# Editing a minibinder against an isopropylmalate dehydratase subunit

The target was the small subunit of 3-isopropylmalate dehydratase from Pyrobaculum calidifontis. All structures here were computed, and every verdict on binding comes from a prediction, not a measurement.

Target sequence: MLIRGRAIVYGDKIDTDVIIPAKYLVYTDPAILGQHAMEPIDPEFPKKAKGAILVAGRAFGMGSSREQAAIALKGAGVLAVVAESFARIFYRNAINVGLPVLQAPGVRAKVREGDELEVDLTGGVVRNLTTGEAIQGKPLAGLPLEILKAGGLLQYLKNRA

Starting binder, 69 residues: MSEEERRRRRRIRRELEEIYAVLYVIQRELDRYMAENGIGDDDEDLGAFLDELNEIMDDLWDILVEGDF

Backbone model:
Amino acid sequence: MLIRGRAIVYGDKIDTDVIIPAKYLVYTDPAILGQHAMEPIDPEFPKKAKGAILVAGRAFGMGSSREQAAIALKGAGVLAVVAESFARIFYRNAINVGLPVLQAPGVRAKVREGDELEVDLTGGVVRNLTTGEAIQGKPLAGLPLEILKAGGLLQYLKNRA
Amino acid sequence: MSEEERRRRRRIRRELEEIYAVLYVIQRELDRYMAENGIGDDDEDLGAFLDELNEIMDDLWDILVEGDF
Repeated sequence: MLIRGRAIVYGDKIDTDVIIPAKYLVYTDPAILGQHAMEPIDPEFPKKAKGAILVAGRAFGMGSSREQAAIALKGAGVLAVVAESFARIFYRNAINVGLPVLQAPGVRAKVREGDELEVDLTGGVVRNLTTGEAIQGKPLAGLPLEILKAGGLLQYLKNRA
Repeated sequence: MSEEERRRRRRIRRELEEIYAVLYVIQRELDRYMAENGIGDDDEDLGAFLDELNEIMDDLWDILVEGDF
């Protein structure tokens, strides 16, 4: 499963209050949530998120267990999140709503804002098409991959007999 | 591994996926209910309950992804 897009780059410990401020958790509309994604640290995020691959450091998505953080990124048009590591509940929430996620230690050292990336979820590879470098992350397989291929958990369940 | 054991493991895995899906639907319904009623993440009752539900779901997810069936 190949995903291609421009990198938007952030640091370590991006928590759910940064991804979607707590005051917006009363909304479930992806369009509304997407307009406010990353608002505390990047007011330009909604303008550049559509078709982008979000690249982050360690512990992306720590904090609240609410799904709105993953919904907000997907609603903003983020195609995938590649991070050094993820908070466990965010990782699961992203997969369940059909937002591709890939753990790739070393990715922050090899990707700069605006680089063109190709992400191979099945192979676990992040290719930086701008620099020619590649980073080997953790391949997706089994249930997580099947859910992402279906576009989310509920669609996965509808598709199986 | 025998063919019979592979079939049993597939059946158990599918059944656990269905149990997981029920928990996910409950979590989604509670989250929607909270949103519709203006109940935020910081609510000490329903917010805390939703957090506990998500922890339980994370444990079952680990069983489904990493479990030896």

The binder laid two helices against the target. On helix 1, E17 and E18 formed salt bridges with target R160, while Y20, A21 and Y24 covered a patch including target L153, L154 and L157. R28 paired with target E67, and D31 and loop residue D41 with target R66. On helix 2, D58 and D62 met target R88, and W61 lay against target R92, I95, P144 and I147. Below, residues belong to the binder unless marked as the target's.

## Step 1: R32K and L64I

R32 on helix 1 grazed target T28, and L64 on helix 2 rested against target L143. With both edits in place, the binder was predicted to underperform the starting design. K32 found no lasting contact, and I64 hardly reached target L143. Both side chains were shorter, so lost reach may explain the result.

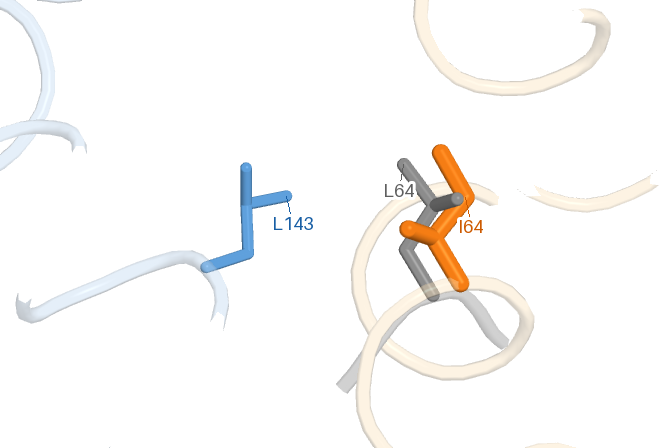
L64I beside target L143, with the old side chain gray, the new one orange and target residues blue. These views use one predicted model apiece and draw its polar contacts as dashes; only those that persist from model to model count as bonds in the text.

## Step 2: E17R and N54G

E17 paired with target R160 and touched target L143 and Y156, while N54 hydrogen-bonded to target R92. The edits sharply weakened predicted affinity. R17 put a positive charge beside target R160, and G54 kept only a backbone hydrogen bond to target R92. Repulsion, lost side-chain contacts or glycine's poor helix propensity could each have contributed.

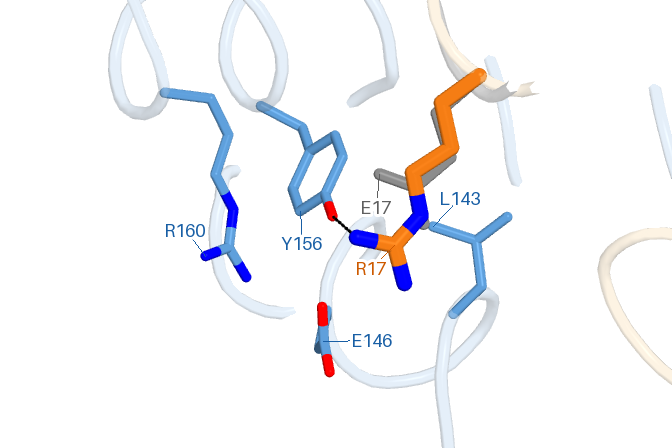
E17R with target L143, E146, Y156 and R160.

## Step 3: E17W and M34L

E17 held its salt bridge and a hydrogen bond to target Y156, and M34 on helix 1 brushed target R66. Taken together, the edits appeared to strongly disfavor binding in the model. W17 kept only the contact with target L143, and L34 remained marginal. Both replacements of E17 had removed its salt bridge, suggesting that the acid mattered, though neither was tested alone.

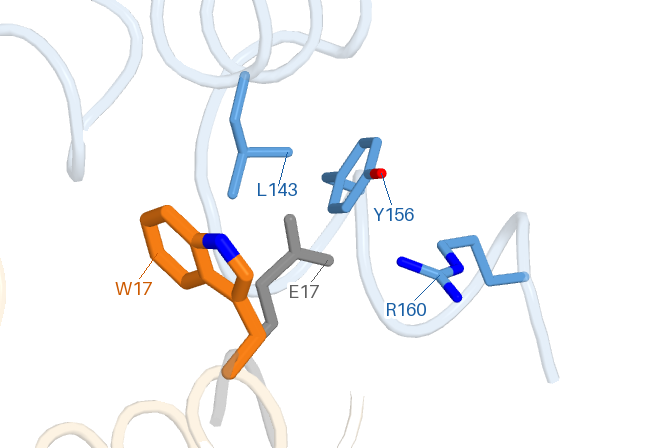
E17W with target L143, Y156 and R160.

## Step 4: R28Y and D51W

R28 paired with target E67, and D51 on helix 2 hydrogen-bonded to target S65. With these edits, the binder was expected to bind less well than the starting design. Y28 scarcely met target E67, while W51 lay against target S64, S65 and I89. The added aromatic surface apparently did not repay the lost polar bonds.

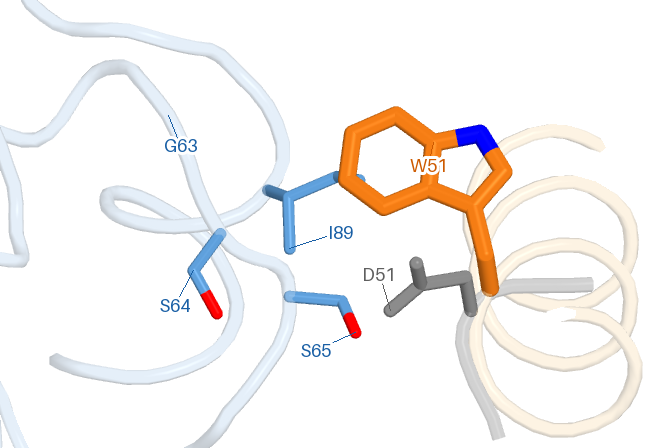
D51W with target G63, S64, S65 and I89.

## Step 5: E55I

E55 on helix 2 only skimmed target I89. The edit left predicted affinity about as it was. I55 made no persistent contact, so this position probably contributed little with either side chain. The starting design was kept.

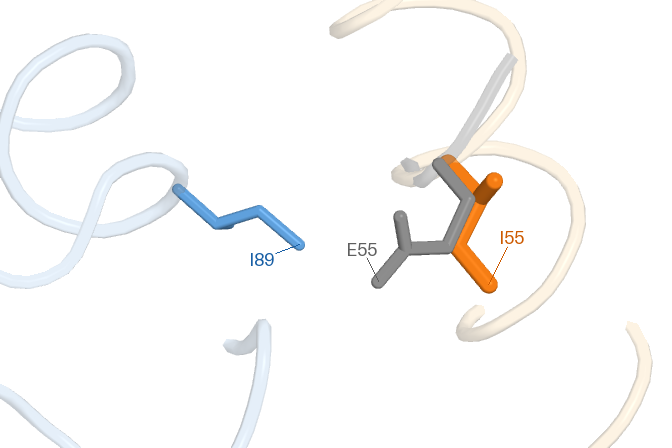
E55I near target I89.

## Step 6: V65T

V65, near the end of helix 2, rested against target P144. Taken on its own, V65T appeared to favor binding in the prediction, and it was carried forward. Threonine, similar in shape to valine but polar, kept that contact. Elsewhere, N54 gained a hydrogen bond to target S65 as D51 lost one. A small shift in seating is possible, but the local contacts did not explain the gain.

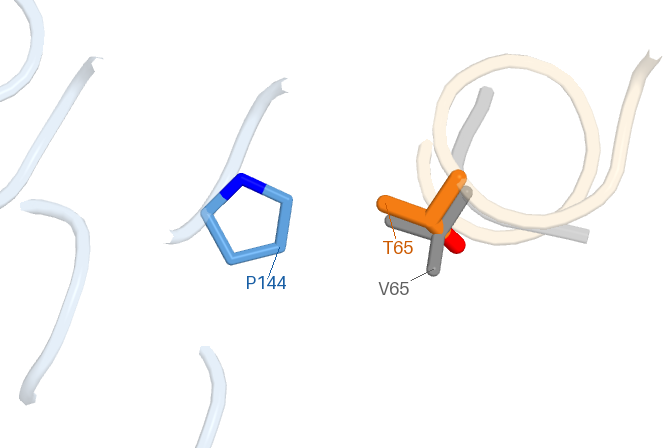
V65T beside target P144.

## Step 7: R28E

R28 formed a salt bridge with target E67. With R28E in place, the binder was predicted to fall behind the best design so far. E28 set one acid beside another, and trading attraction for repulsion probably contributed.

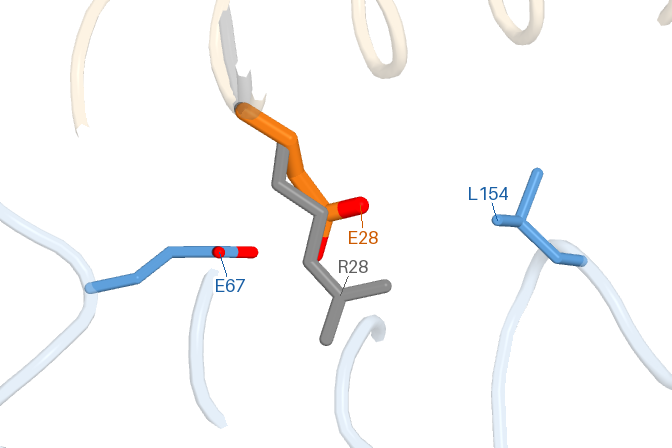
R28E with target E67 and L154.

## Step 8: N54D and M57Y

N54 hydrogen-bonded to target S65 and R92, and M57, a turn further along helix 2, leaned on target R92. The pair greatly weakened computed affinity. D54 gained a salt bridge with target R92 but lost the backbone hydrogen bond. Y57 still touched that arginine, while W61 lost target I147. The bulkier ring may have disturbed the fit, but the edits were not tested separately.

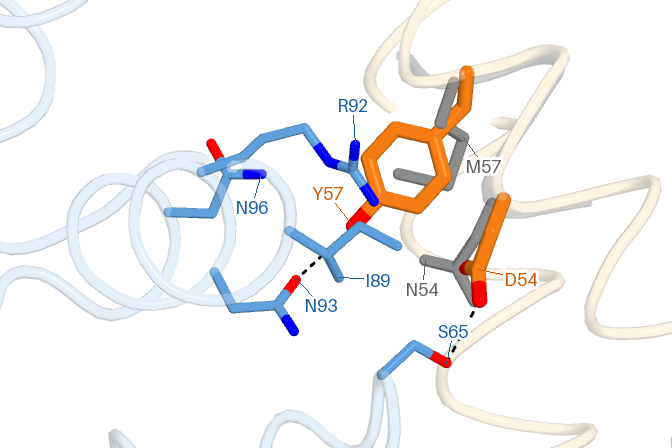
N54D and M57Y with target S65, I89, R92, N93 and N96.

## Step 9: W61D

W61 spread across target R92, I95, P144 and I147. On its own, W61D appeared binding-neutral in the model and was not kept. D61 gave up the hydrophobic patch, stayed against target R92 and formed a salt bridge with target R88. The new charge pair may have offset the lost packing.

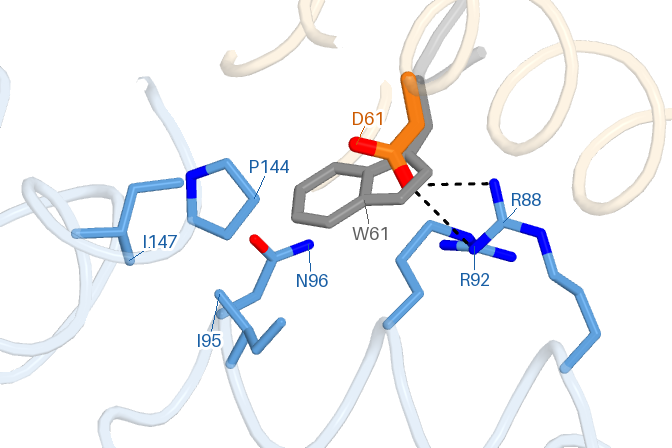
W61D with target R88, R92, I95, N96, P144 and I147.

## Step 10: D41Q and D62Y

D41 in the loop paired with target R66 and hydrogen-bonded to target S64, while D62 paired with target R88. With both replaced, the binder was predicted to underperform the best design so far. Q41 kept the hydrogen bond without the salt bridge, and Y62 had no stable partner. Removing acids from beside these arginines was the likely cost.

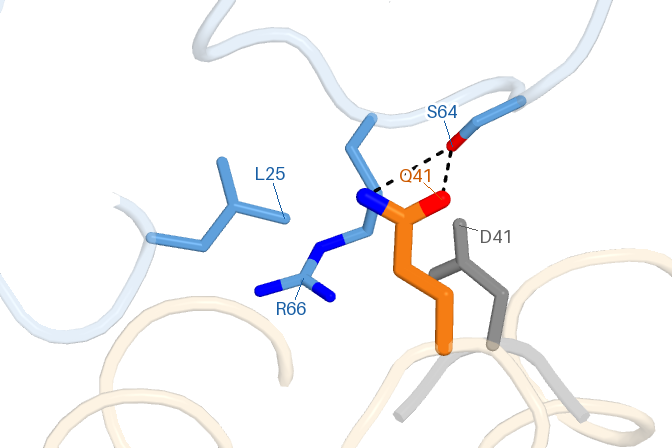
D41Q with target L25, S64 and R66.

## Step 11: V25A and D58S

V25 on helix 1 lightly touched target L154, and D58 paired with target R92. The edits lowered predicted affinity. A25 fell out of contact, and S58 made hydrogen bonds to target R88 and R92. A neutral hydroxyl may have been a poor substitute for the charge, although the smaller A25 could also have mattered.

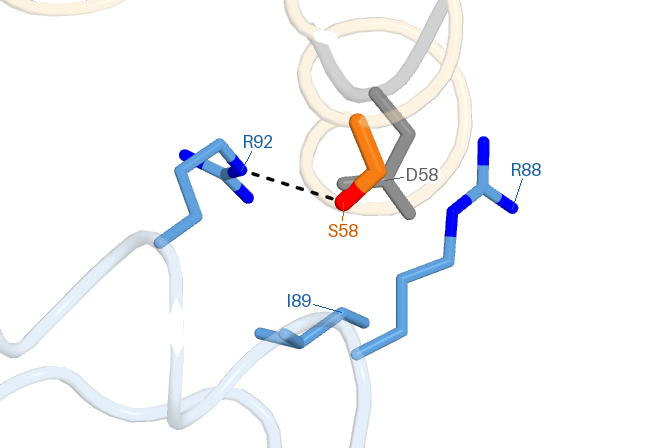
D58S with target R88, I89 and R92.

## Step 12: R28K

R28 was still paired with target E67. Taken alone, R28K was computed to disfavor binding. K28 kept the salt bridge and also touched target L154, so the contacts offered no clear explanation. Charge alone seemed insufficient, and arginine's broad, flat guanidinium group may suit this acid better.

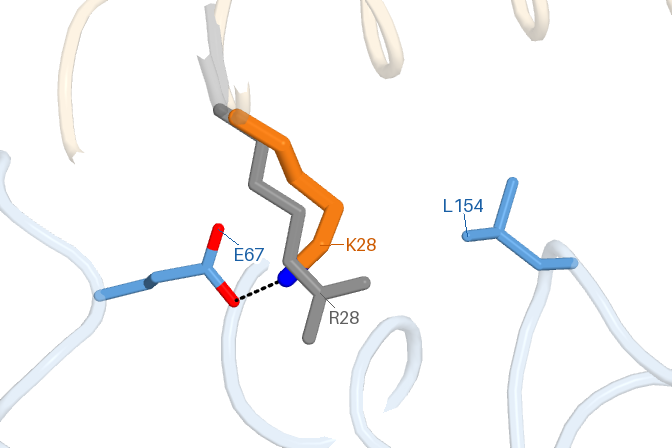
R28K with target E67 and L154.

## Step 13: R14E and Y24L

R14 on helix 1 lay against the like-charged target R160. Y24 hydrogen-bonded to target E67 and touched target N96, L153 and L154. With these edits, the binder was predicted to roughly match the best design so far, which was retained. E14 gained a backbone hydrogen bond to target R160, while L24 lost target E67 and L154. Relief of repulsion may have balanced the loss of the ring.

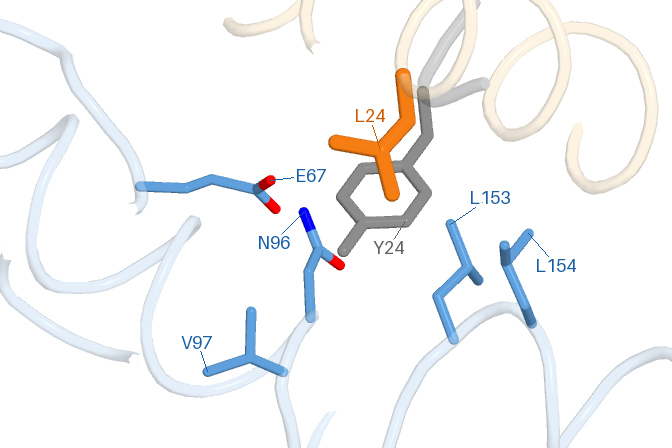
Y24L with target E67, N96, V97, L153 and L154.

## Step 14: R28H

R28 again started from its salt bridge with target E67. The edit weakened expected affinity. H28, shorter and mostly uncharged, made only a hydrogen bond to that acid. Considered alongside lysine and glutamate, this suggested that the position needed both arginine's charge and its shape.

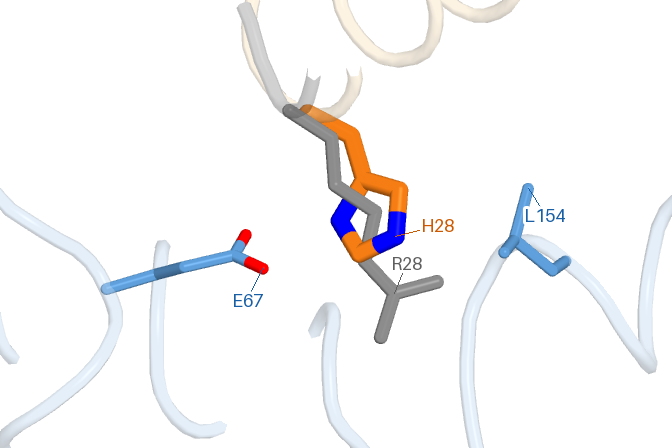
R28H with target E67 and L154.

## Step 15: R14Y and Y20L

R14 sat beside the positive target R160. Y20 touched target R92 and L153 and hydrogen-bonded to target N96. As a pair, the edits were predicted to favor binding, and both joined V65T in the best design so far. Y14 lay against target R160 and made a backbone hydrogen bond to it. L20 touched only target L153, and V25 settled against target L154. Less repulsion and a closer hydrophobic fit were plausible reasons, but neither edit could be credited alone.

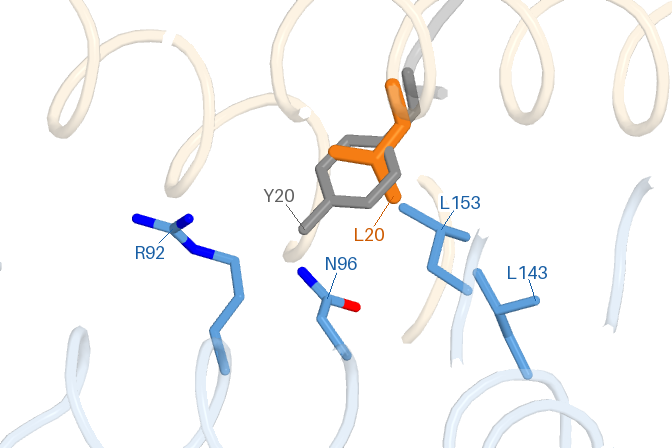
Y20L with target R92, N96, L143 and L153.

## Step 16: V25I and G40P

V25 now rested on target L154, and G40 in the loop grazed target R66. With both edits in place, the binder was expected to bind about as well as the best design so far, and they were not kept. I25 and P40 made much the same contacts as before, suggesting room for a slightly larger side chain and a stiffer loop.

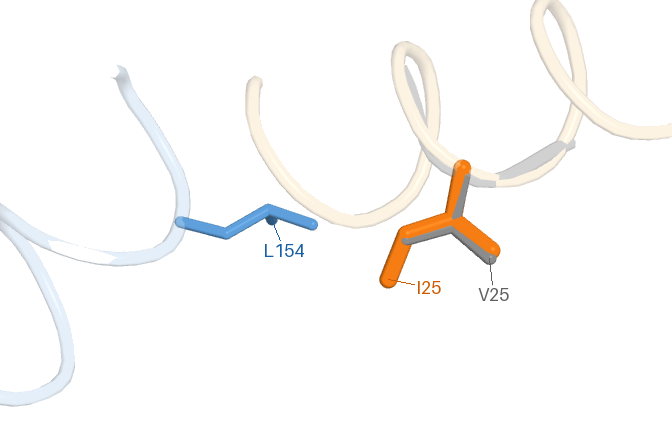
V25I beside target L154.

## Step 17: E18L and M34Q

E18 paired with target R160, and M34 marginally contacted target R66. The edits reduced predicted affinity. L18 lay against target L157, which A21 no longer touched, and Q34 lost contact. Y14 also lost its backbone hydrogen bond to target R160. The weakened hold on that arginine may have outweighed the new hydrophobic contact.

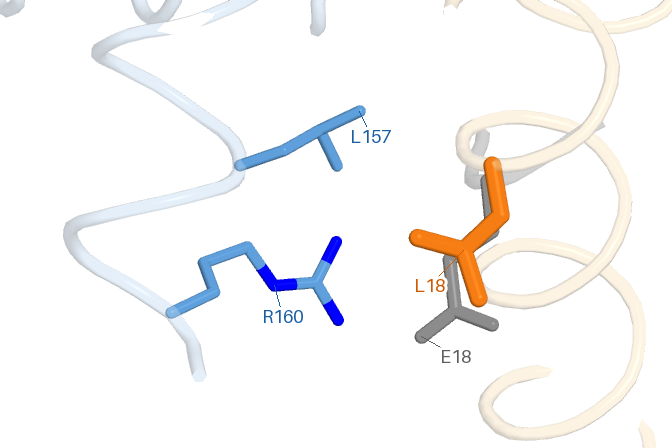
E18L with target L157 and R160.

## Step 18: R32N

R32 lay against target T28. Taken on its own, R32N appeared to disfavor binding in the model. N32 hardly reached that threonine, and A35 lost target L25. As with lysine earlier, a shorter side chain may have loosened this end of helix 1.

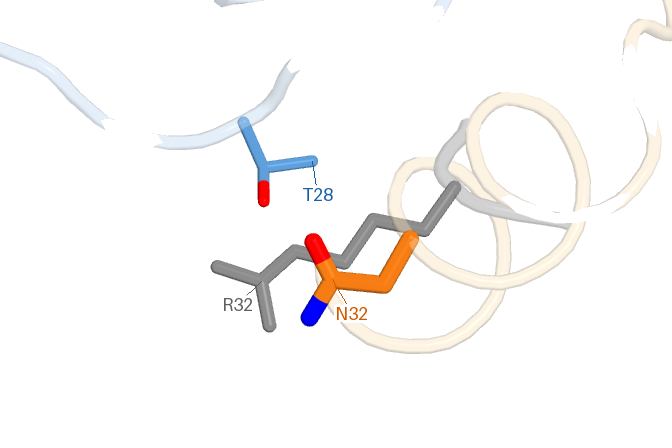
R32N near target T28.

## The best design

The overall best came from step 15 and carried R14Y, Y20L and V65T. It was predicted to bind far better than the start, with a confidently modelled interface.

Final sequence: MSEEERRRRRRIRYELEEILAVLYVIQRELDRYMAENGIGDDDEDLGAFLDELNEIMDDLWDILTEGDF

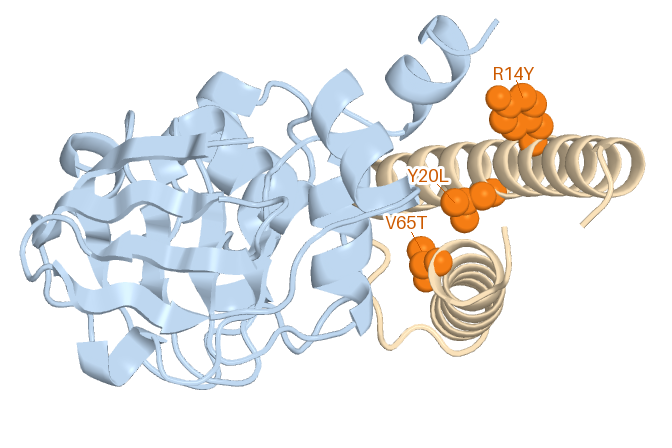
The final complex, with the target pale blue, the binder pale orange and the side chains that differ from the start as orange spheres.

## What this target wants

The predictions favor acids facing the target's arginines: E17 and E18 at target R160, D31 and D41 at target R66, D58 at target R92 and D62 at target R88. That evidence came from paired edits, and D31 was never varied. Single edits supported R28 opposite target E67, where even lysine fell short, and the long R32 against target T28.

Nonpolar surface from L20, A21, Y24 and V25 covers target L153, L154 and L157, with Y14 against target R160. On helix 2, the predictions favor T65 at target P144 and keeping N54, M57 and L64. Position 55 tolerated isoleucine, and position 61 accepted either tryptophan or aspartate.

They argue against like charges across the interface, shorter side chains at 28 and 32, and giving up the established salt bridges for added bulk.